Reading a protein interface, one mutation at a time: a minibinder against a bacterial acetyltransferase

The target is an acetyltransferase from bacteria, a member of the broad class of enzymes that move an acetyl group onto another molecule. The sequence used here may be one domain of a larger protein.

Target sequence: MTNFIHPSVNLSMVDVGLGIYIQESVIVQASAKLCNNCSIHIGALVAHESVIGESTFIAHAASISGCCEVGSCCFIGTNSTILPRIKIGNYVTIGAGCVVINDIPDYAVVVGNPGKIIRYNKF

The site on the target mixes two kinds of surface. Its strands offer nonpolar and aromatic side chains such as Y91, V92, V109, V111 and I118, with positively charged R119 at one edge. The loops around them add the aromatic rings of F4, Y21, F57, F75 and F123, along with polar or charged groups such as N37, S39, H41, T78 and K122.

The binder is a small helical protein of 86 residues. Helix 3, helix 4, the loop joining them and the tail after helix 4 make the contacts.

Starting binder: SRLKRKLRKIYNKYARKAKKAKSDKKKVKIAKKALKKAAKLLKKSKDPQAKAVLIHIKMFLNPADDPRMKGMDEDVGDQLKSYIDQ

A model of the two together, with the target as the first chain:
Amino acid sequence: MTNFIHPSVNLSMVDVGLGIYIQESVIVQASAKLCNNCSIHIGALVAHESVIGESTFIAHAASISGCCEVGSCCFIGTNSTILPRIKIGNYVTIGAGCVVINDIPDYAVVVGNPGKIIRYNKF
Amino acid sequence: SRLKRKLRKIYNKYARKAKKAKSDKKKVKIAKKALKKAAKLLKKSKDPQAKAVLIHIKMFLNPADDPRMKGMDEDVGDQLKSYIDQ
Repeated sequence: MTNFIHPSVNLSMVDVGLGIYIQESVIVQASAKLCNNCSIHIGALVAHESVIGESTFIAHAASISGCCEVGSCCFIGTNSTILPRIKIGNYVTIGAGCVVINDIPDYAVVVGNPGKIIRYNKF
Repeated sequence: SRLKRKLRKIYNKYARKAKKAKSDKKKVKIAKKALKKAAKLLKKSKDPQAKAVLIHIKMFLNPADDPRMKGMDEDVGDQLKSYIDQ
């Protein structure tokens, strides 16, 4: 697995897995952890000490605050905001522009400001 | 991988078609068709990352009532492209 990281992004203080895809203008702060196969798109922010689970997709300009735990296989929508110390489960979808103020269980689909669960993902 | 090669062919074909489309309605119709084809291939994979892409394709194809879910077709396409390229 090969990492595809835009040269403008500094990960020197970050625990970085394999298969990482990162576009330009992304900022990942110290002590964050990016698990395998994460994809982080243009202008997104991952603040200090936050953990991003395997295969999670972070869309344009999404902002994940400090000390968050984001599960595996999530979809974090464009320009969404996750408040500090939030725990997000696995297979969660956060809609564009959503502001998440509470912990989110597995499979939830969350939209709005403040974020509300509107349904659950199914296979 | 063979799956990613097939997905890339689908992505490239429909990206070219979408570029030629004259309206946003046609572009969305083309994207939905591409995503339906991609979903059929992804269903065959046990890869957790392919499973994640499949879930979000299904979410887009069956949108919630919230209007903000309507605009996520580009993000789902970007997720698929990232998967193909990784």

Every structure and every outcome below is a model's computed view of the interface, not a laboratory measurement.

Begin near the end of helix 3, where the binder's N62 bonds to the target's R119 through its backbone, leaving its side chain without a listed contact. What does N to Q at position 62 do, adding length but keeping the same polar group? Predicted binding is greatly improved, and this variant becomes the current lead. Q62 now hydrogen-bonds to R119 and to the backbone of K122, and touches N121. The longer side chain probably reaches partners that N62 could not, though the whole pose also shifts.

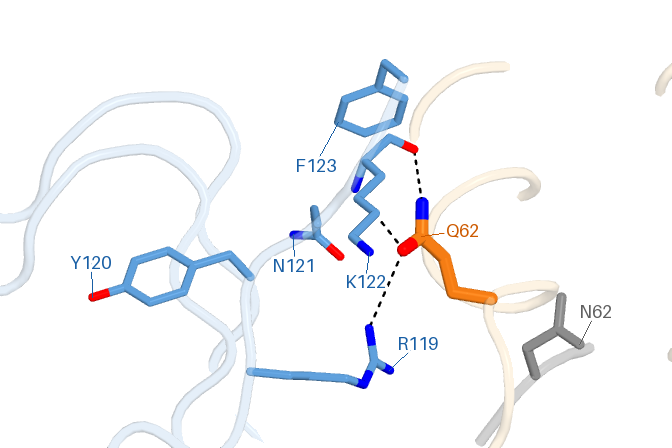
N to Q at position 62, near R119, N121 and K122 of the target, with the old side chain in gray, the new one in orange and the target in blue. Throughout, dashed lines are the polar contacts of just the one model drawn; some don't hold up in repeat predictions, and the text doesn't count them.

Next, three mutations arrive together: Q to L at position 49, M to Q at position 59 and M to Y at position 69. In the current lead, Q49 hydrogen-bonds to the backbone of G19, M59 lies against Y91 and F123, and M69 in the loop covers V109 and V111. Does the trio help? It is predicted to bind far more weakly, so the lead stands. The model no longer settles on a reliable placement, so there are no new contacts to interpret. One possible reason is that a polar Q suits the nonpolar surroundings of position 59 poorly, but the three changes cannot be separated.

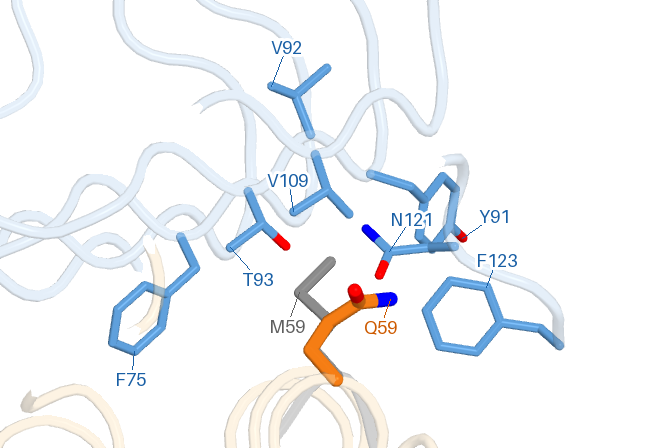
M to Q at position 59, laid onto the earlier design's pose, near F75, Y91 and F123.

Consider R at two places on helix 3, K to R at position 58 and Q to R at position 62, together with D to A at position 78 on helix 4. K58 rests on F123, Q62 holds its bonds to R119 and K122, and D78 sits loosely near H41 and H60. Is this a gain? The variant is expected to reduce affinity, and it is set aside. R58 still covers F123, but R62 keeps only faint contact with R119 and K122, and A78 is still loosely near H41. Positive R62 may be repelled by those two positive residues, although the trial does not isolate it.

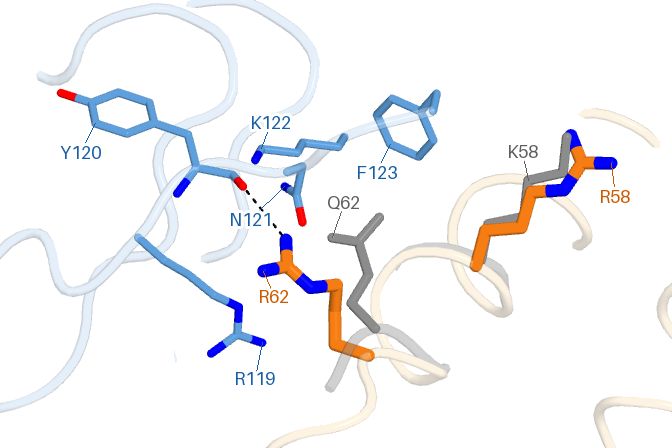
Q to R at position 62 and K to R at position 58, near R119, K122 and F123.

What about more aromatic character: Q to H at position 49, M to F at position 59 and Q to Y at position 86? Q49 bonds to the backbone of G19, M59 touches Y91 and F123, and Q86 in the tail lies against F4 and Y21. This variant scores far below the current lead in the prediction, and the lead is kept. H49 keeps the G19 bond and adds one to N37, and Y86 bonds to the backbone of T2, yet F59 trades Y91 for N121 and Y86 loses Y21. New bonds evidently do not guarantee a better prediction, and the contacts do not say which mutation costs the most.

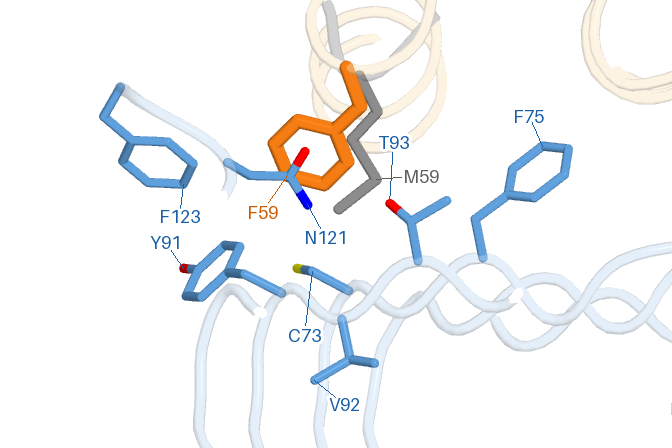
M to F at position 59, near Y91, N121 and F123.

At the start of helix 3, P48 touches the target's M1. Does P to V at position 48 matter? Predicted binding is essentially unchanged, so the lead stays as it was. V48 leaves M1 and meets N37 instead, while D75 gains contact with F57 but loses a bond to the backbone of T78. One small nonpolar side chain replaces another, and the modest gains and losses may simply cancel.

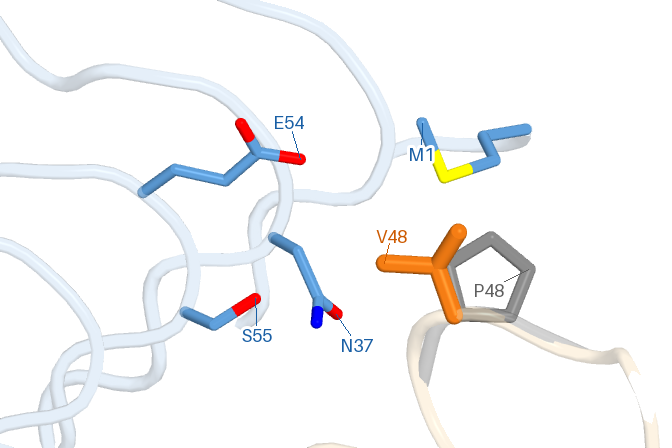
P to V at position 48, near M1, N37 and S55.

Now move to helix 4, where Q79 lies against F57. Would Q to R at position 79, a longer and positively charged side chain, do better or worse there? Predicted affinity is higher, and the mutation joins the lead. R79 keeps F57 and also reaches S39, while I55 gives up a contact with C73. The extra length likely lets one residue cover two neighbors.

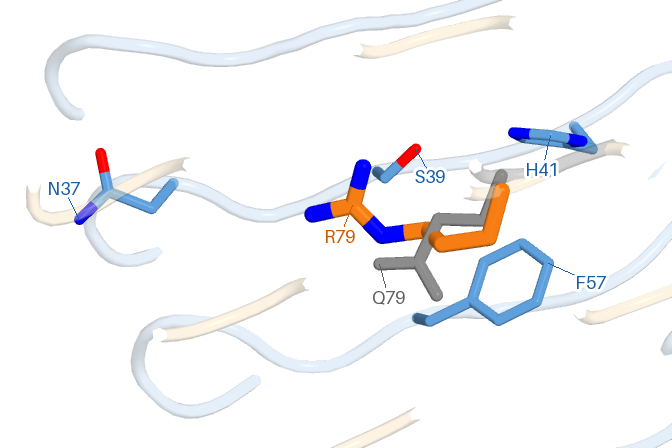
Q to R at position 79, near S39, H41 and F57.

Three mutations come together again: P to D at position 63, D to A at position 78 and S to A at position 82. P63, at the end of helix 3, has only slight contact with R119; D78 is loosely near H41; S82 lies against Y21. The D to A change has already appeared in a variant that was set aside, so what happens in this company? The variant is predicted to bind more tightly, and all three mutations are carried forward. D63 forms a salt bridge with R119, and the binder's D66 now forms one too. A78 and A82 keep much the same neighbors as before. Opposite charges at R119 offer a likely reason, but the gain belongs to the set, not to any single member.

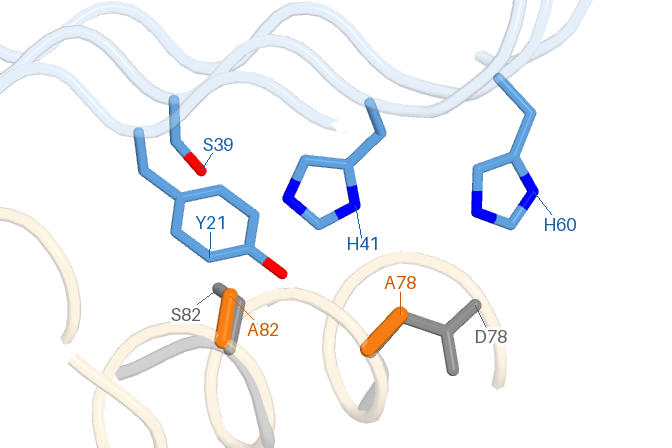
S to A at position 82 and D to A at position 78, near Y21, S39, H41 and H60.

The loop between the helices holds R68, which touches V111 and I118 but also sits close to R119, a residue of the same charge. Does R to P at position 68, which removes that charge, bring relief? No: predicted affinity is lower, and the lead keeps R68. P68 still touches V111 but loses I118, even as M69 picks up V111. The shorter side chain probably covers less of the nonpolar surface, which seems to outweigh any relief from the like charges.

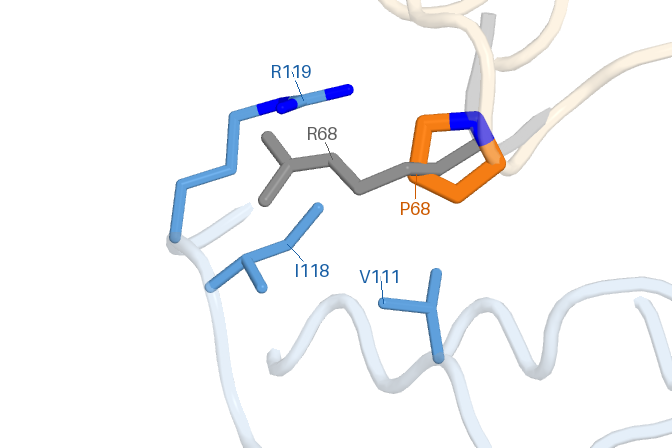
R to P at position 68, near V111, I118 and R119.

A82 is small and lies against Y21. Can a bigger nonpolar side chain, A to M at position 82, make more of that ring? The prediction puts this variant below the current lead, which is retained. M82 touches Y21 just as A82 does, with nothing new of its own. Elsewhere Q86 gains F4, while D75 loses its bond to the backbone of T78. The added bulk may be poorly accommodated, but the contacts give no firm explanation.

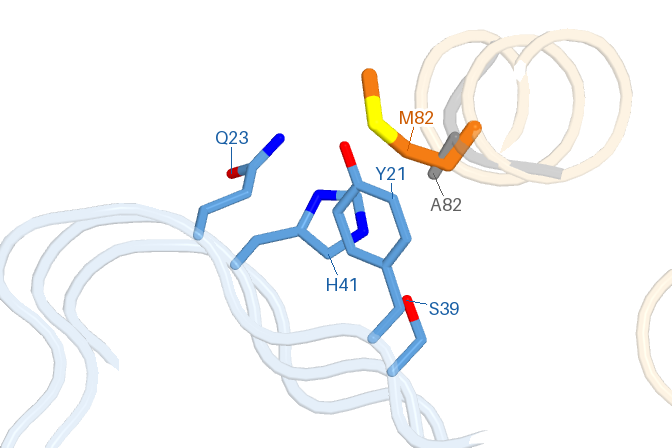
A to M at position 82, near Y21, S39 and H41.

Return to position 59 in the middle of helix 3, where M59 lies against Y91 and F123. What follows from M to E there, as the only change? Predicted binding is reduced, and M59 stays. E59 swaps Y91 for F75 and keeps F123, while H56 loses a bond to the backbone of C74. A negative charge is likely a poor match for a neighborhood of aromatic rings.

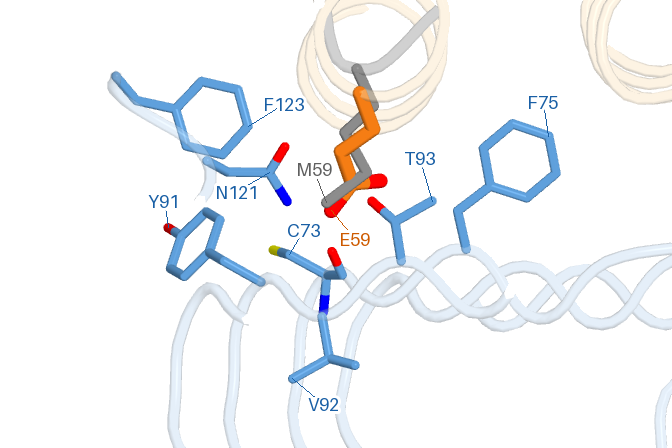
M to E at position 59, near F75, Y91 and F123.

Suppose the nonpolar surface is offered more rings: M to Y at position 59, Q to W at position 62 and M to F at position 72. M59 touches Y91 and F123, Q62 bonds to the backbone of K122, and M72 on helix 4 lies against F75. Do three aromatics pay off? This variant is predicted to bind much more weakly, and none of them is kept. The contact list actually grows: Y59 reaches F75, Y91, N121 and F123 and bonds to the backbone of C73, W62 covers N121 and K122, and F72 adds T93. Still, W62 gives up its predecessor's hydrogen bond, and D75 loses F57 and A59. Crowding by bulky rings is a possible reason, and the trial cannot assign blame.

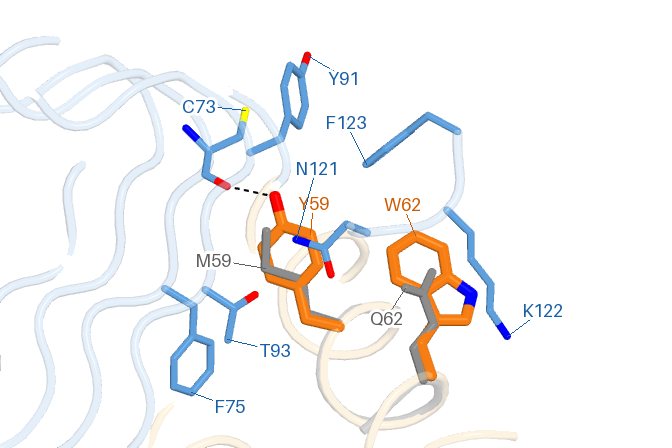
M to Y at position 59 and Q to W at position 62, near F75, Y91, K122 and F123.

How does a gentler set fare: I to L at position 55, M to L at position 59 and Q to D at position 86? I55 and M59 both touch Y91 and F123, and Q86 lies against Y21. Two of these mutations exchange one nonpolar side chain for another, yet the variant is expected to reduce affinity by a wide margin. The lead is unchanged. L55 keeps its contacts and adds C73, L59 trades Y91 for F75 and N121, and D86 moves from Y21 to F4. K58 also loses F123. Shape may matter here as well as polarity, but the negative charge at position 86 could equally be involved.

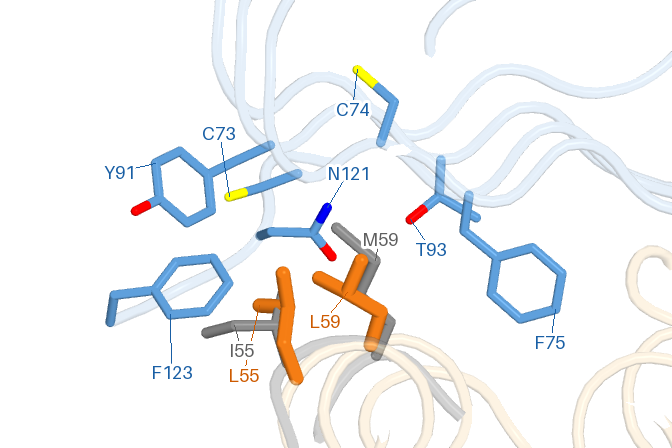
M to L at position 59 and I to L at position 55, near C73, F75, Y91 and F123.

At the start of helix 3, Q49 bonds to the backbone of G19 and touches N37. Is that length needed, or will Q to S at position 49 serve? The prediction barely separates the two, and the lead keeps Q49. S49 bonds to N37 instead, and Q86 takes up a bond to the backbone of G19. A small polar side chain can apparently still find a polar partner here.

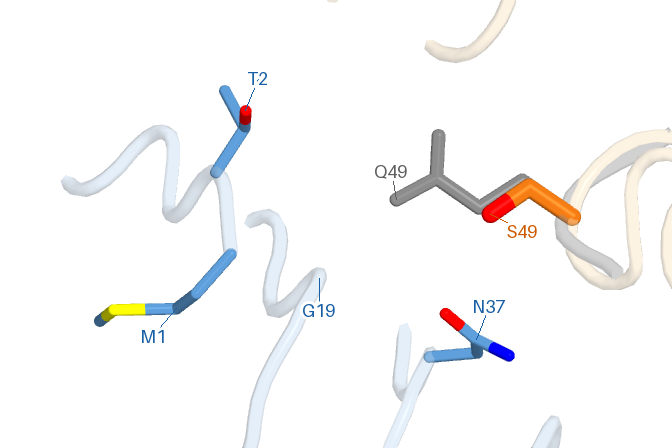
Q to S at position 49, near G19 and N37.

R79 now spans S39 and F57. If the contact with F57 is what counts, R to I at position 79 should be harmless. Is it? The variant scores below the current lead in the prediction, so R79 remains. I79 keeps F57 but loses S39, and Q49 and H56 rearrange nearby. The shorter, nonpolar side chain likely gives up the polar side of this spot.

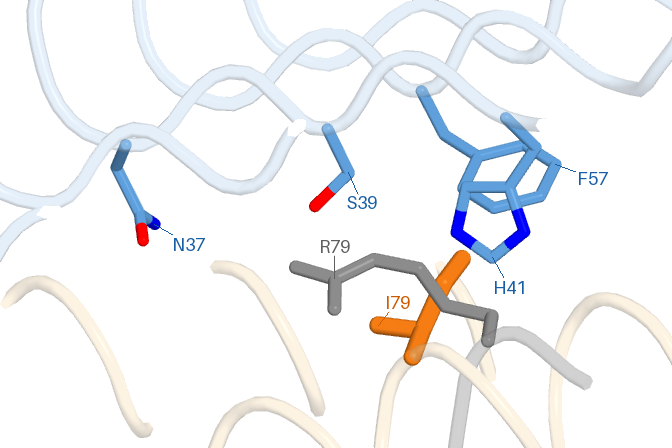
R to I at position 79, near S39, H41 and F57.

Position 82 gets another test, A to R, starting from the small A82 against Y21. Does a long, charged side chain find something useful? It finds a bond to the backbone of T2 and keeps Y21, but predicted affinity is about the same, and A82 is retained. Meanwhile Q49 loses its bond to the backbone of G19, and H56 loses one to the backbone of S55. These losses may offset the new bond.

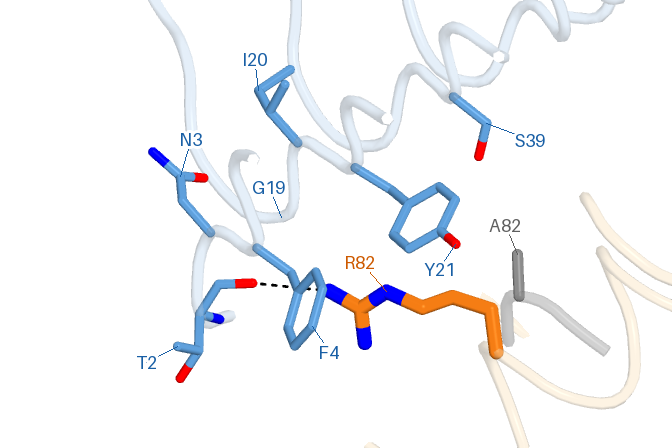
A to R at position 82, near T2, F4, G19 and Y21.

Position 62 also returns, with Q62 bonded to the backbone of K122. What does Q to Y do when tested alone? Predicted binding is unchanged, and Q62 stays. Y62 bonds to the backbone of Y120 and lies against R119, Y120 and N121, while I55 exchanges F123 for C73. An aromatic side chain that can also hydrogen-bond seems to be a workable substitute.

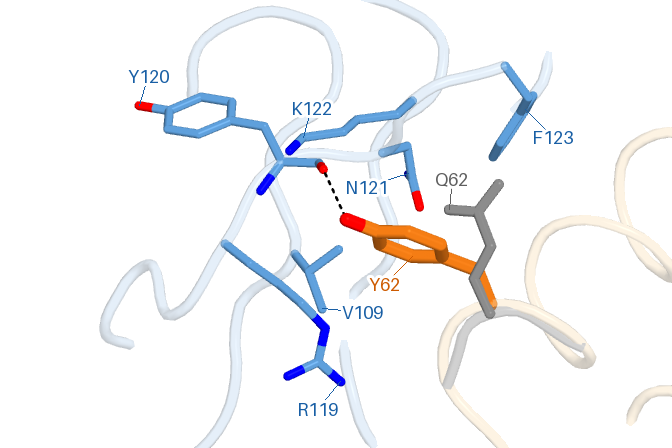
Q to Y at position 62, near R119, Y120, N121 and K122.

With E already tried at position 59, what of the opposite charge, M to K? M59 still touches Y91 and F123. This single mutation is predicted to weaken binding greatly, and it is not adopted. K59 keeps F123 and bonds to the backbone of C73 and V92, but it loses Y91, and bonds made by H56 and D75 to the target disappear. A charged group probably fits poorly among these rings, whatever its sign.

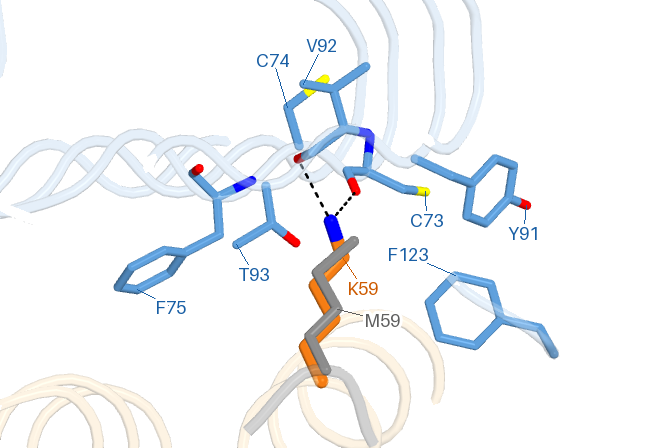
M to K at position 59, near C73, Y91, V92 and F123.

Finally, K58 rests on F123. Does K to D at position 58, which reverses the charge and shortens the side chain, do harm? Predicted affinity hardly moves, and K58 is kept. D58 has only a slight contact with F123, while I55 gains C73 and H56 gains F75. The K58 contact is probably not a major support.

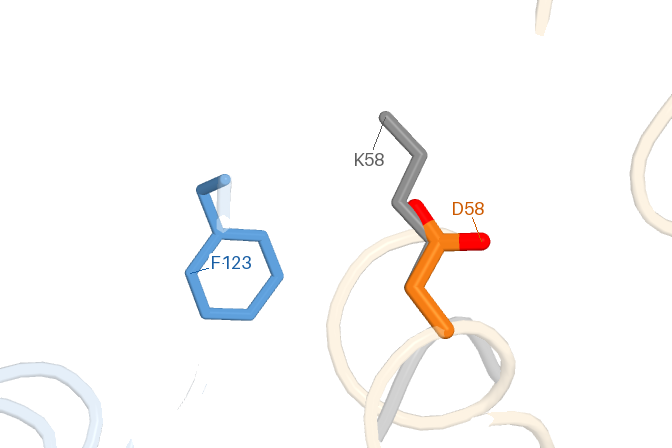
K to D at position 58, near F123.

The best design overall is therefore the lead that carries N to Q at position 62, Q to R at position 79, P to D at position 63, D to A at position 78 and S to A at position 82. It is predicted to bind far more tightly than the starting binder.

Final binder: SRLKRKLRKIYNKYARKAKKAKSDKKKVKIAKKALKKAAKLLKKSKDPQAKAVLIHIKMFLQDADDPRMKGMDEDVGARLKAYIDQ

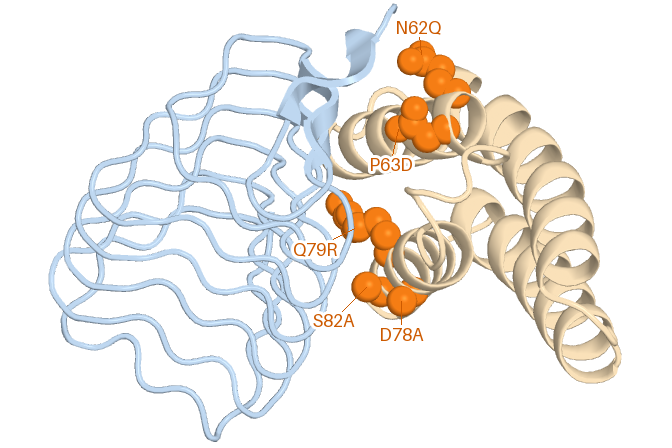
The whole final complex, with the target in pale blue, the binder in pale orange and the side chains that differ from the start as orange spheres.

What does this target want from a binder? The predictions favor a nonpolar core on helix 3, with I55 and M59 against Y91 and F123. Position 59 is the most demanding place tested: both charged replacements lower the prediction on their own, and Q, F, Y and L all appear in losing sets, where their own effects remain unproven. M is the safest choice so far. M72 against F75 extends this nonpolar contact from helix 4.

Around that core, the predictions favor side chains matched to the target's polar edge. Position 62 does well with a side chain long enough to hydrogen-bond near R119 and K122; Q is a large gain over N, and Y does about as well as Q. R there is doubtful, since it puts positive charge beside positive charge. Negative residues at positions 63 and 66 can pair with R119, though the benefit of D63 was seen only alongside two other mutations. R68 is worth keeping despite its like-charged neighbor, because P does worse.

On helix 4, position 79 favors a long, positively charged side chain that spans F57 and S39, with both Q and I predicted to be weaker. Position 82 accepts A or R, but M is predicted to cost affinity. Positions 48, 49 and 58 look tolerant, since a single change at each leaves the prediction about level. The main things to avoid are charge among the aromatic rings, extra bulk added for its own sake, and the assumption that more contacts mean tighter binding.